# Designing a minibinder for cyclin T1

Target, cyclin T1: MEGERKNNNKRWYFTREQLENSPSRRFGVDSDKELSYRQQAANLLQDMGQRLNVSQLTINTAIVYMHRFYMIQSFTQFHRYSMAPAALFLAAKVEEQPKKLEHVIKVAHTCLHPQESLPDTRSEAYLQQVQDLVILESIILQTLGFELTIDHPHTHVVKCTQLVRDCTMSQTGKGTESQLL

Starting binder, 65 residues: SDEFIRRNIEEFEEVGERLAELAKSGELSQEEALRKLRNAAGELLLRIHIYGEPRESFERILRRQ

Here is the predicted structure of the unmutated complex.
Amino acid sequence: MEGERKNNNKRWYFTREQLENSPSRRFGVDSDKELSYRQQAANLLQDMGQRLNVSQLTINTAIVYMHRFYMIQSFTQFHRYSMAPAALFLAAKVEEQPKKLEHVIKVAHTCLHPQESLPDTRSEAYLQQVQDLVILESIILQTLGFELTIDHPHTHVVKCTQLVRDCTMSQTGKGTESQLL
Amino acid sequence: SDEFIRRNIEEFEEVGERLAELAKSGELSQEEALRKLRNAAGELLLRIHIYGEPRESFERILRRQ
């Protein structure tokens, strides 16, 4: 987006200048902190996604959502650790691996507060977390202009993944072809 | 552009082949090679959907612990 300003339903290509002048920079988040926040969000999404047993494709979709979201909204207004569970919940639904909201909240708690017991699901605090996640999911939908489908280079990634795995597993060497039992 | 996407997919696939060779030789464990591949796939995805240009070289990604 060379010189394009703000947007609701636009294509999501950002110039290097736009990436370096994100909304967070206006609120005092320098470039090193913003990069750190983006990496922390991606790391949390990876951890939660693995614990939820969603595909890497779903995790990557949530990562794209977070990157696009924070080109419009500031990390100072929407904390990365609150947004990440909402982004993953949404991405799981979009990629047809839906997970229950309660499960997402519990996994996020485990990742962020591993030394603390899980929240009581009848508590006022837990019910507020449920409402907050649903609100944040709605904000992601509106911010991204409902453009939620991500065209992944999936075939190429799977091919390379299998290539790396086959290099070590080929040591068995036997004709273990499709004897599907 | 379509040519941009194609060239970046080819670069990614070259990285994948290099990682497979390193895993075969034992220079990387399978887990390390898959982790580096995941990081390279992440960069490819961001190039395609966010940046529209390379932001981080695949070589730097391969060197990263």

The site combines a helical surface, running from target H156 to T168, with a neighboring patch around N60, V64, H67 and R68. Target loops at W12–F14 and I150–P153 line its edge. The binder lays two helices against this site, and the loop after helix 2 reaches toward target F14. All structures and binding effects here are computed, so however plausible they seem, none has been measured.

Changes always refer to binder residues. Each design is compared with the baseline, the best design up to that point.

## The binder's loop and the flanks of the site

What happens with Y51→K and R55→L, both in the loop after helix 2?

Prediction: The pair is expected to enhance affinity, and both changes enter the baseline. Y51 lay against target L19, whereas K51 rests on target Y13 and forms backbone hydrogen bonds with W12 and F14, replacing backbone bonds from binder I48 and I50. L55 gives up the arginine's faint contact with target R16 and L19. The loop may sit better this way, though neither change is tested alone.

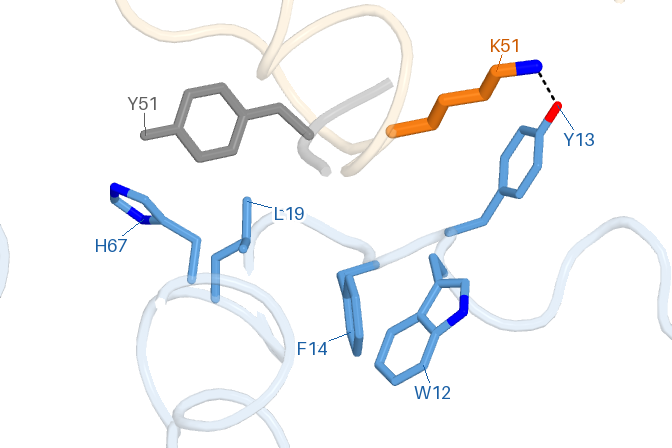
Y51→K beside target W12, Y13, F14 and L19, with the old side chain gray, the new one orange and target residues blue. The close-ups each come from a single predicted structure, whose polar contacts are dashed; the text counts only contacts that most of the models share.

How do A20→L in helix 1 and L44→F in helix 2 affect the complex?

Prediction: They are predicted to destabilize it. Position 20 moves from target L163 and V164 to C167, and position 44 leaves target P153 for V157, C160 and T161. The whole binder shifts, and its E13 loses a hydrogen bond to target H156. The larger side chains probably do not fit the original arrangement.

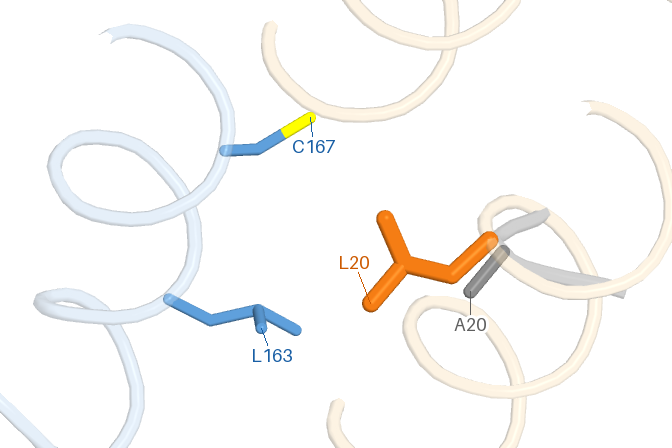
A20→L near target L163 and C167, with the old binder laid onto the new pose.

What about S1→W at the N-terminus, with R38→D in helix 2?

Prediction: This design is expected to be a much weaker binder. W1 settles against target N9 and Y13, but D38 loses the arginine's light contact with target Q46, Q50 and Q56. Binder L45 and L46 also slip off target H152 and V64, respectively. These small differences do not readily explain so large an effect.

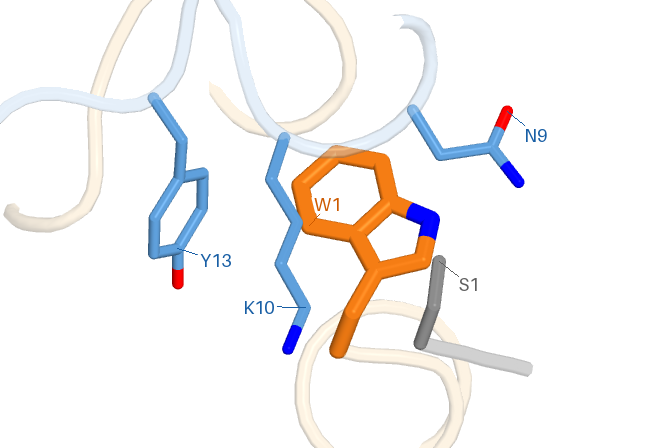
S1→W beside target N9, K10 and Y13.

## The hydrophobic face and the start of helix 2

What follows from F12→R in helix 1, L45→M in helix 2 and I50→H in the loop?

Prediction: Together they are predicted to weaken binding sharply, and the binder can no longer be placed reliably. F12 covered target V157 and C160, L45 met N60, V64 and H152, and I50 met F14, H67 and R68. A charge on the nonpolar patch under F12 is a plausible cause, but the other changes could contribute.

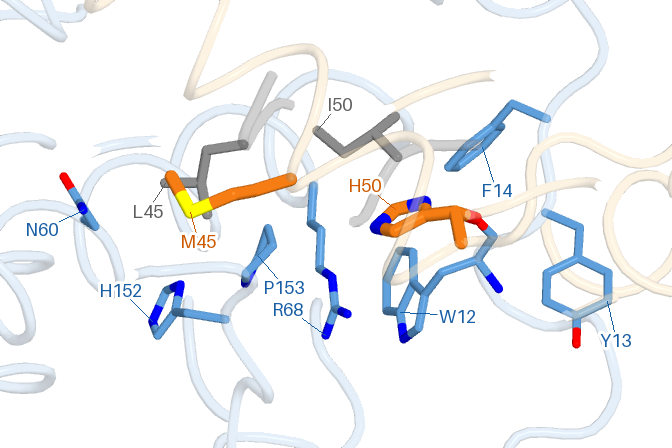
L45→M and I50→H among target F14, N60, R68, H152 and P153.

How does the binder fare with tyrosines in helix 2 and the loop, Q30→Y and I50→Y?

Prediction: Affinity is expected to fall. Y30 leans on target T168 but lacks the glutamine's hydrogen bonds to that residue and the R165 backbone. Y50 keeps target F14 and H67, trades R68 for M71 and hydrogen-bonds to the target's R38. Next door, binder K51 loses its backbone bond to target F14, so the ring may disturb the loop.

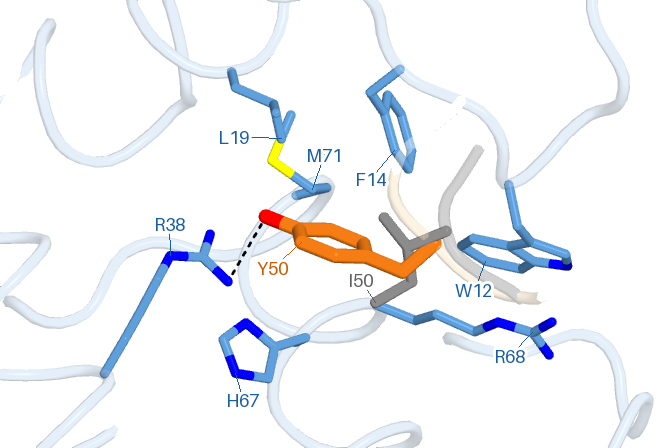
I50→Y with target F14, R38, H67, R68 and M71.

What do the adjacent helix 2 changes L45→A and L46→K do?

Prediction: They are predicted to destabilize the complex severely, leaving no dependable binding arrangement. Both leucines touched target V64, with L45 also reaching N60 and H152, and L46 reaching H67. Shrinking one while charging the other probably removes too much nonpolar cover.

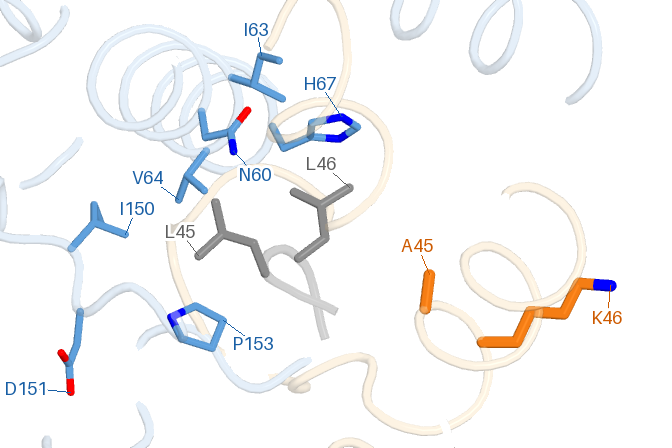
L45→A and L46→K near target N60, V64 and H67, with the variant laid onto the earlier design's pose.

And Q30→H with L34→I, early in helix 2?

Prediction: A far weaker binder is expected, with its position on the target uncertain. Q30 hydrogen-bonded to target R165 and T168, while L34 lay across V164 and R165. Histidine may not reproduce those bonds, and isoleucine, which branches closer to the backbone, may fit less well than leucine.

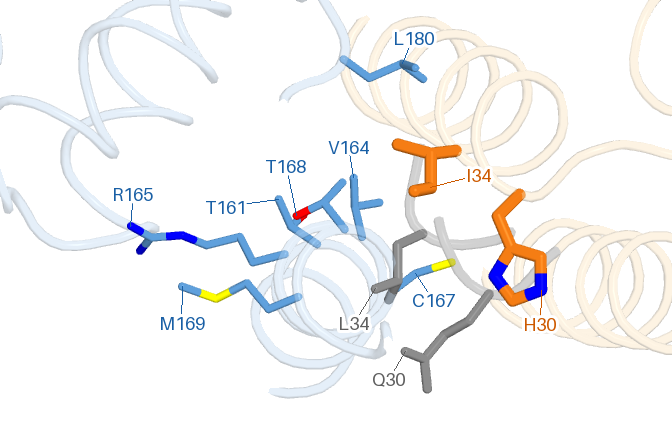
L34→I and Q30→H near target V164, R165 and T168.

## The rim of the interface

What is the effect of two swaps that keep their charge, K24→R in helix 1 and R38→K in helix 2?

Prediction: They are predicted to weaken binding. R24 makes firmer contact with target C167, and K38 grazes target Q46, Q50 and Q56 much as arginine did. Binder L46 loses touch with target V64, but the contacts offer no clear explanation.

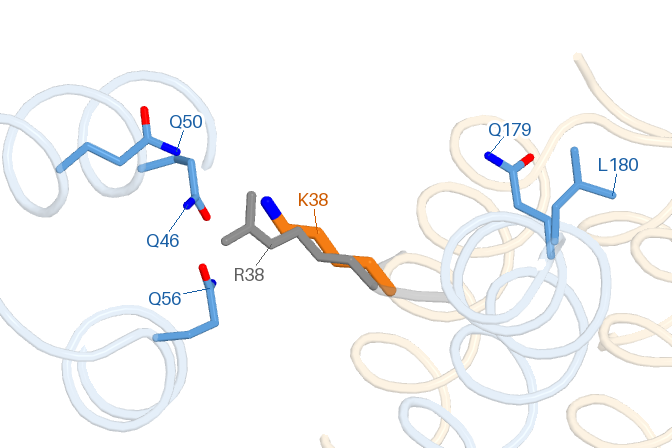
R38→K near target Q46, Q50 and Q56.

What comes of R38→Y and I48→V, both in helix 2?

Prediction: Affinity is expected to drop steeply, and no trustworthy model of the complex emerges. R38 only brushed the target's glutamines, while I48 rested on target P153. Valine may be too short there, or a rigid ring may suit the polar rim poorly.

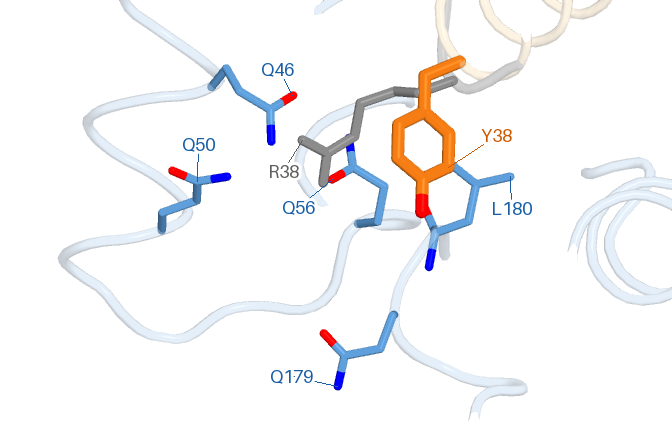
R38→Y near target Q46, Q50 and Q56, with the variant laid onto the earlier design's pose.

What if the loop takes K51→Y and P54→Q?

Prediction: The complex is predicted to be strongly destabilized. Y51 returns to target L19 and gives up the backbone bonds to W12 and F14, while binder I50 also leaves target F14. Position 54 has no lasting target contact either way. This supports a role for K51, although removing the proline could also loosen the loop.

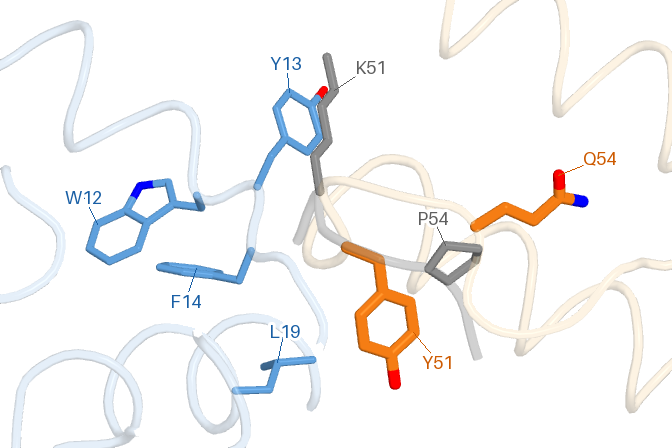
K51→Y and P54→Q beside target W12, Y13, F14 and L19.

How do Q30→E and R38→N play out in helix 2?

Prediction: This combination is expected to reduce affinity greatly. E30 keeps a hydrogen bond to target T168 and replaces the bond to the R165 backbone with a salt bridge to its side chain. N38 hydrogen-bonds to target Q56. Yet binder E13, L46 and I50 lose contact with target C160, V64 and F14, respectively, suggesting that exposed polar gains do not repay poorer packing.

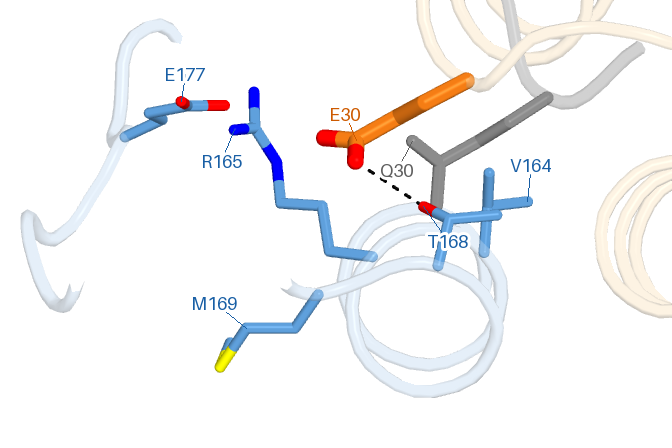
Q30→E beside target R165 and T168.

## The two helices across the middle of the site

What do I9→E in helix 1 and H49→N in helix 2 bring?

Prediction: They are predicted to strengthen binding, and both join the baseline. E9 stays against target H156 and adds a hydrogen bond that isoleucine's side chain cannot make. N49 preserves hydrogen bonds to target R68 and the D151 backbone while trading I150 for V64. Binder E13 also gains a salt bridge to target K159. Better polar pairing along helix 1 may help, though the credit cannot be divided.

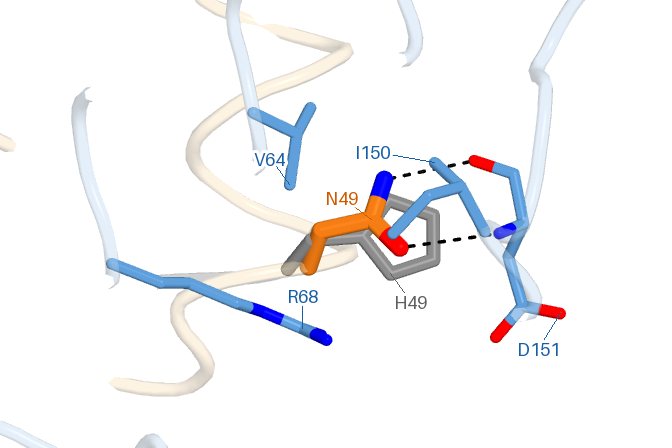
H49→N among target V64, R68, I150 and D151.

What happens with F12→A in helix 1, plus L34→F and A41→G in helix 2?

Prediction: Binding is predicted to weaken drastically, with no convincing placement of the binder. F12 covered target H156, V157 and C160, and A41 also touched V157, so trimming both likely leaves a gap. F34 may additionally crowd target V164 and R165, and glycine tends to loosen a helix.

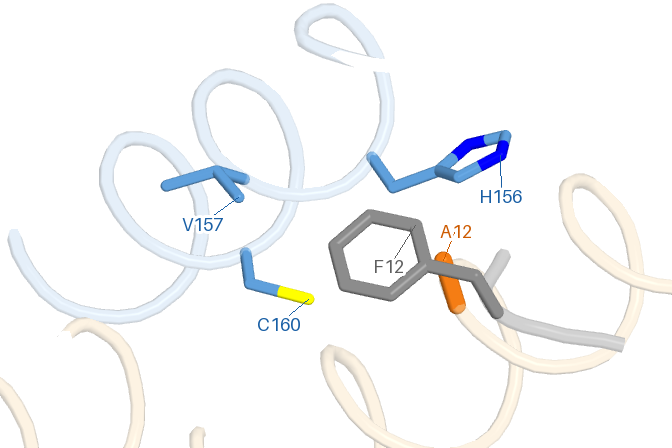
F12→A beside target H156, V157 and C160.

What about L45→A in helix 2, this time with I50→T in the loop?

Prediction: Affinity is expected to stay about the same, and the baseline is kept. A45 loses target N60 and only skims V64, while T50 keeps H67 but loses F14 and R68. Binder L46 regains target V64, perhaps compensating. Alanine is thus tolerated here, which casts suspicion on the earlier L46→K, although that design had a different baseline.

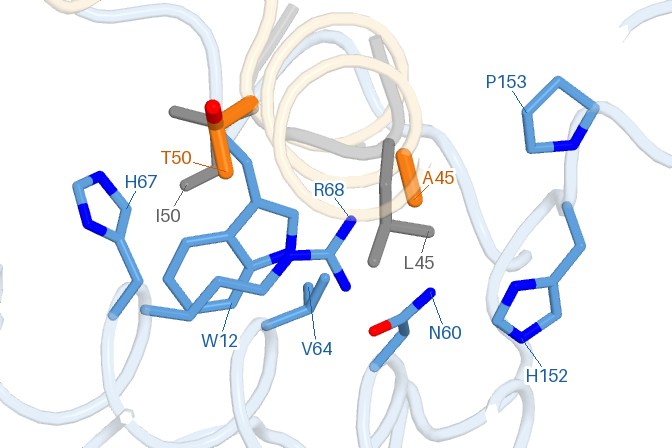
I50→T and L45→A near target N60, V64, H67 and R68.

How does helix 1 respond to E17→N and A23→M?

Prediction: The design is expected to be a considerably weaker binder. Position 17 stays in marginal contact with target L163. M23 spreads over target V164, C167 and T168, but binder A20 loses target V164 and binder E13 no longer lies against target K159. The added bulk may wedge the helix away, and asparagine is also a poorer helix former than glutamate.

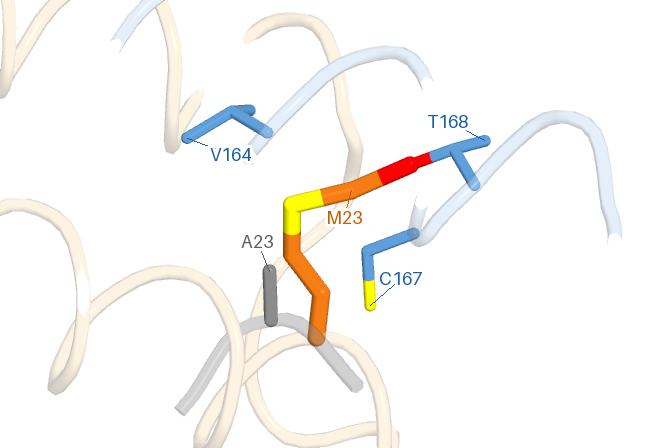
A23→M against target V164, C167 and T168.

What results from A20→W in helix 1 and N49→K in helix 2?

Prediction: A large loss of affinity is expected, and how the binder would sit is unresolved. A20 fitted against target L163, V164 and C167, where tryptophan probably lacks room. Lysine would replace a compact polar group beside target D151 and bring a positive charge near target R68.

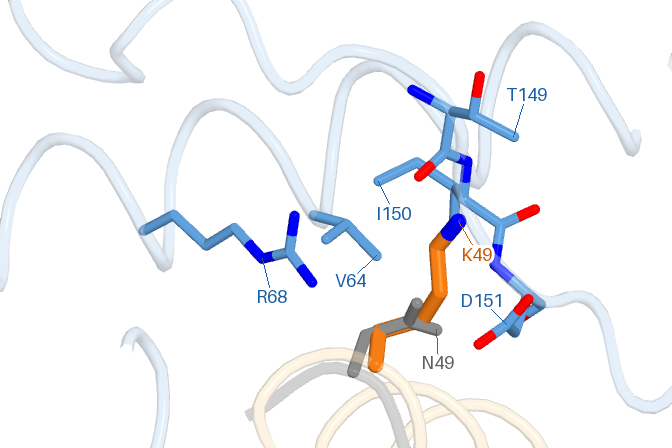
N49→K near target V64, R68 and D151, with the variant laid onto the earlier design's pose.

What do G42→M, L45→Y and L46→I do along helix 2?

Prediction: They are predicted to stabilize the complex, and all are carried forward. M42 reaches target I63, where glycine made no steady contact. Y45 keeps target N60 and V64, extends to I150, H152 and P153, and hydrogen-bonds to N60 and H152. I46 retains target H67. Tyrosine's ring and hydroxyl appear to suit this partly polar pocket, but its contribution is not isolated.

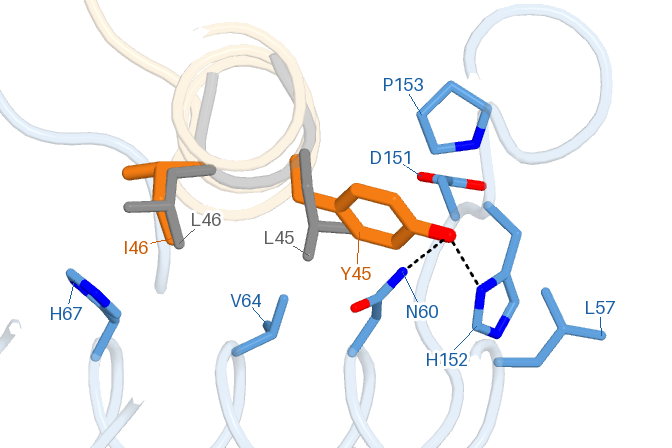
L45→Y and L46→I among target N60, V64, H67, H152 and P153.

## What the target asks of a binder

The best design carries I9→E, G42→M, L45→Y, L46→I, H49→N, Y51→K and R55→L, and is predicted to bind far more strongly than the starting binder.

Its sequence: SDEFIRRNEEEFEEVGERLAELAKSGELSQEEALRKLRNAAMELYIRINIKGEPLESFERILRRQ

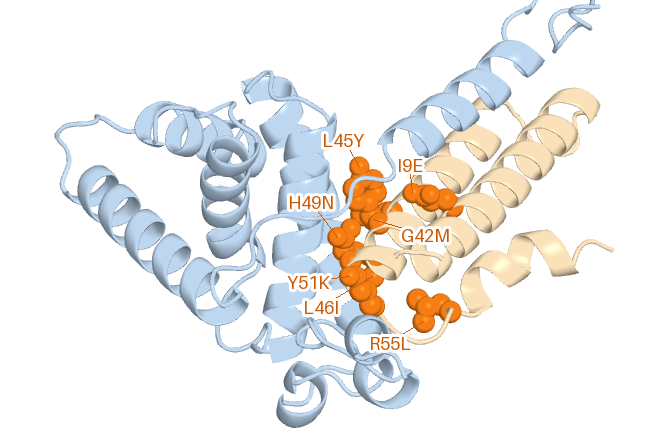
The whole final complex, with the target pale blue, the binder pale orange and side chains that differ from the start as orange spheres.

Because every design combines changes, preferences at single positions are inferences. The predictions favor nonpolar cover of target V157–V164 by binder F12, L34 and L37, with small alanines at 20 and 41. Binder L44 and I48 cover target P153. On the neighboring patch, they favor methionine at 42, tyrosine at 45 and a hydrophobic residue at 46.

Around this core, they favor glutamates at 9 and 13 facing target H156 and K159, glutamine at 30 by target T168, and asparagine at 49 by target D151. In the loop, K51 pairs its backbone with target W12 and F14.

The predictions argue against bulk at binder positions 20 and 23, replacing F12 or L34, and a charge at 46. R38 also seems worth keeping despite its faint contacts, since every design that replaces it is predicted to bind more weakly. Above all, avoid buying a new contact at the rim by disturbing the packing across the middle.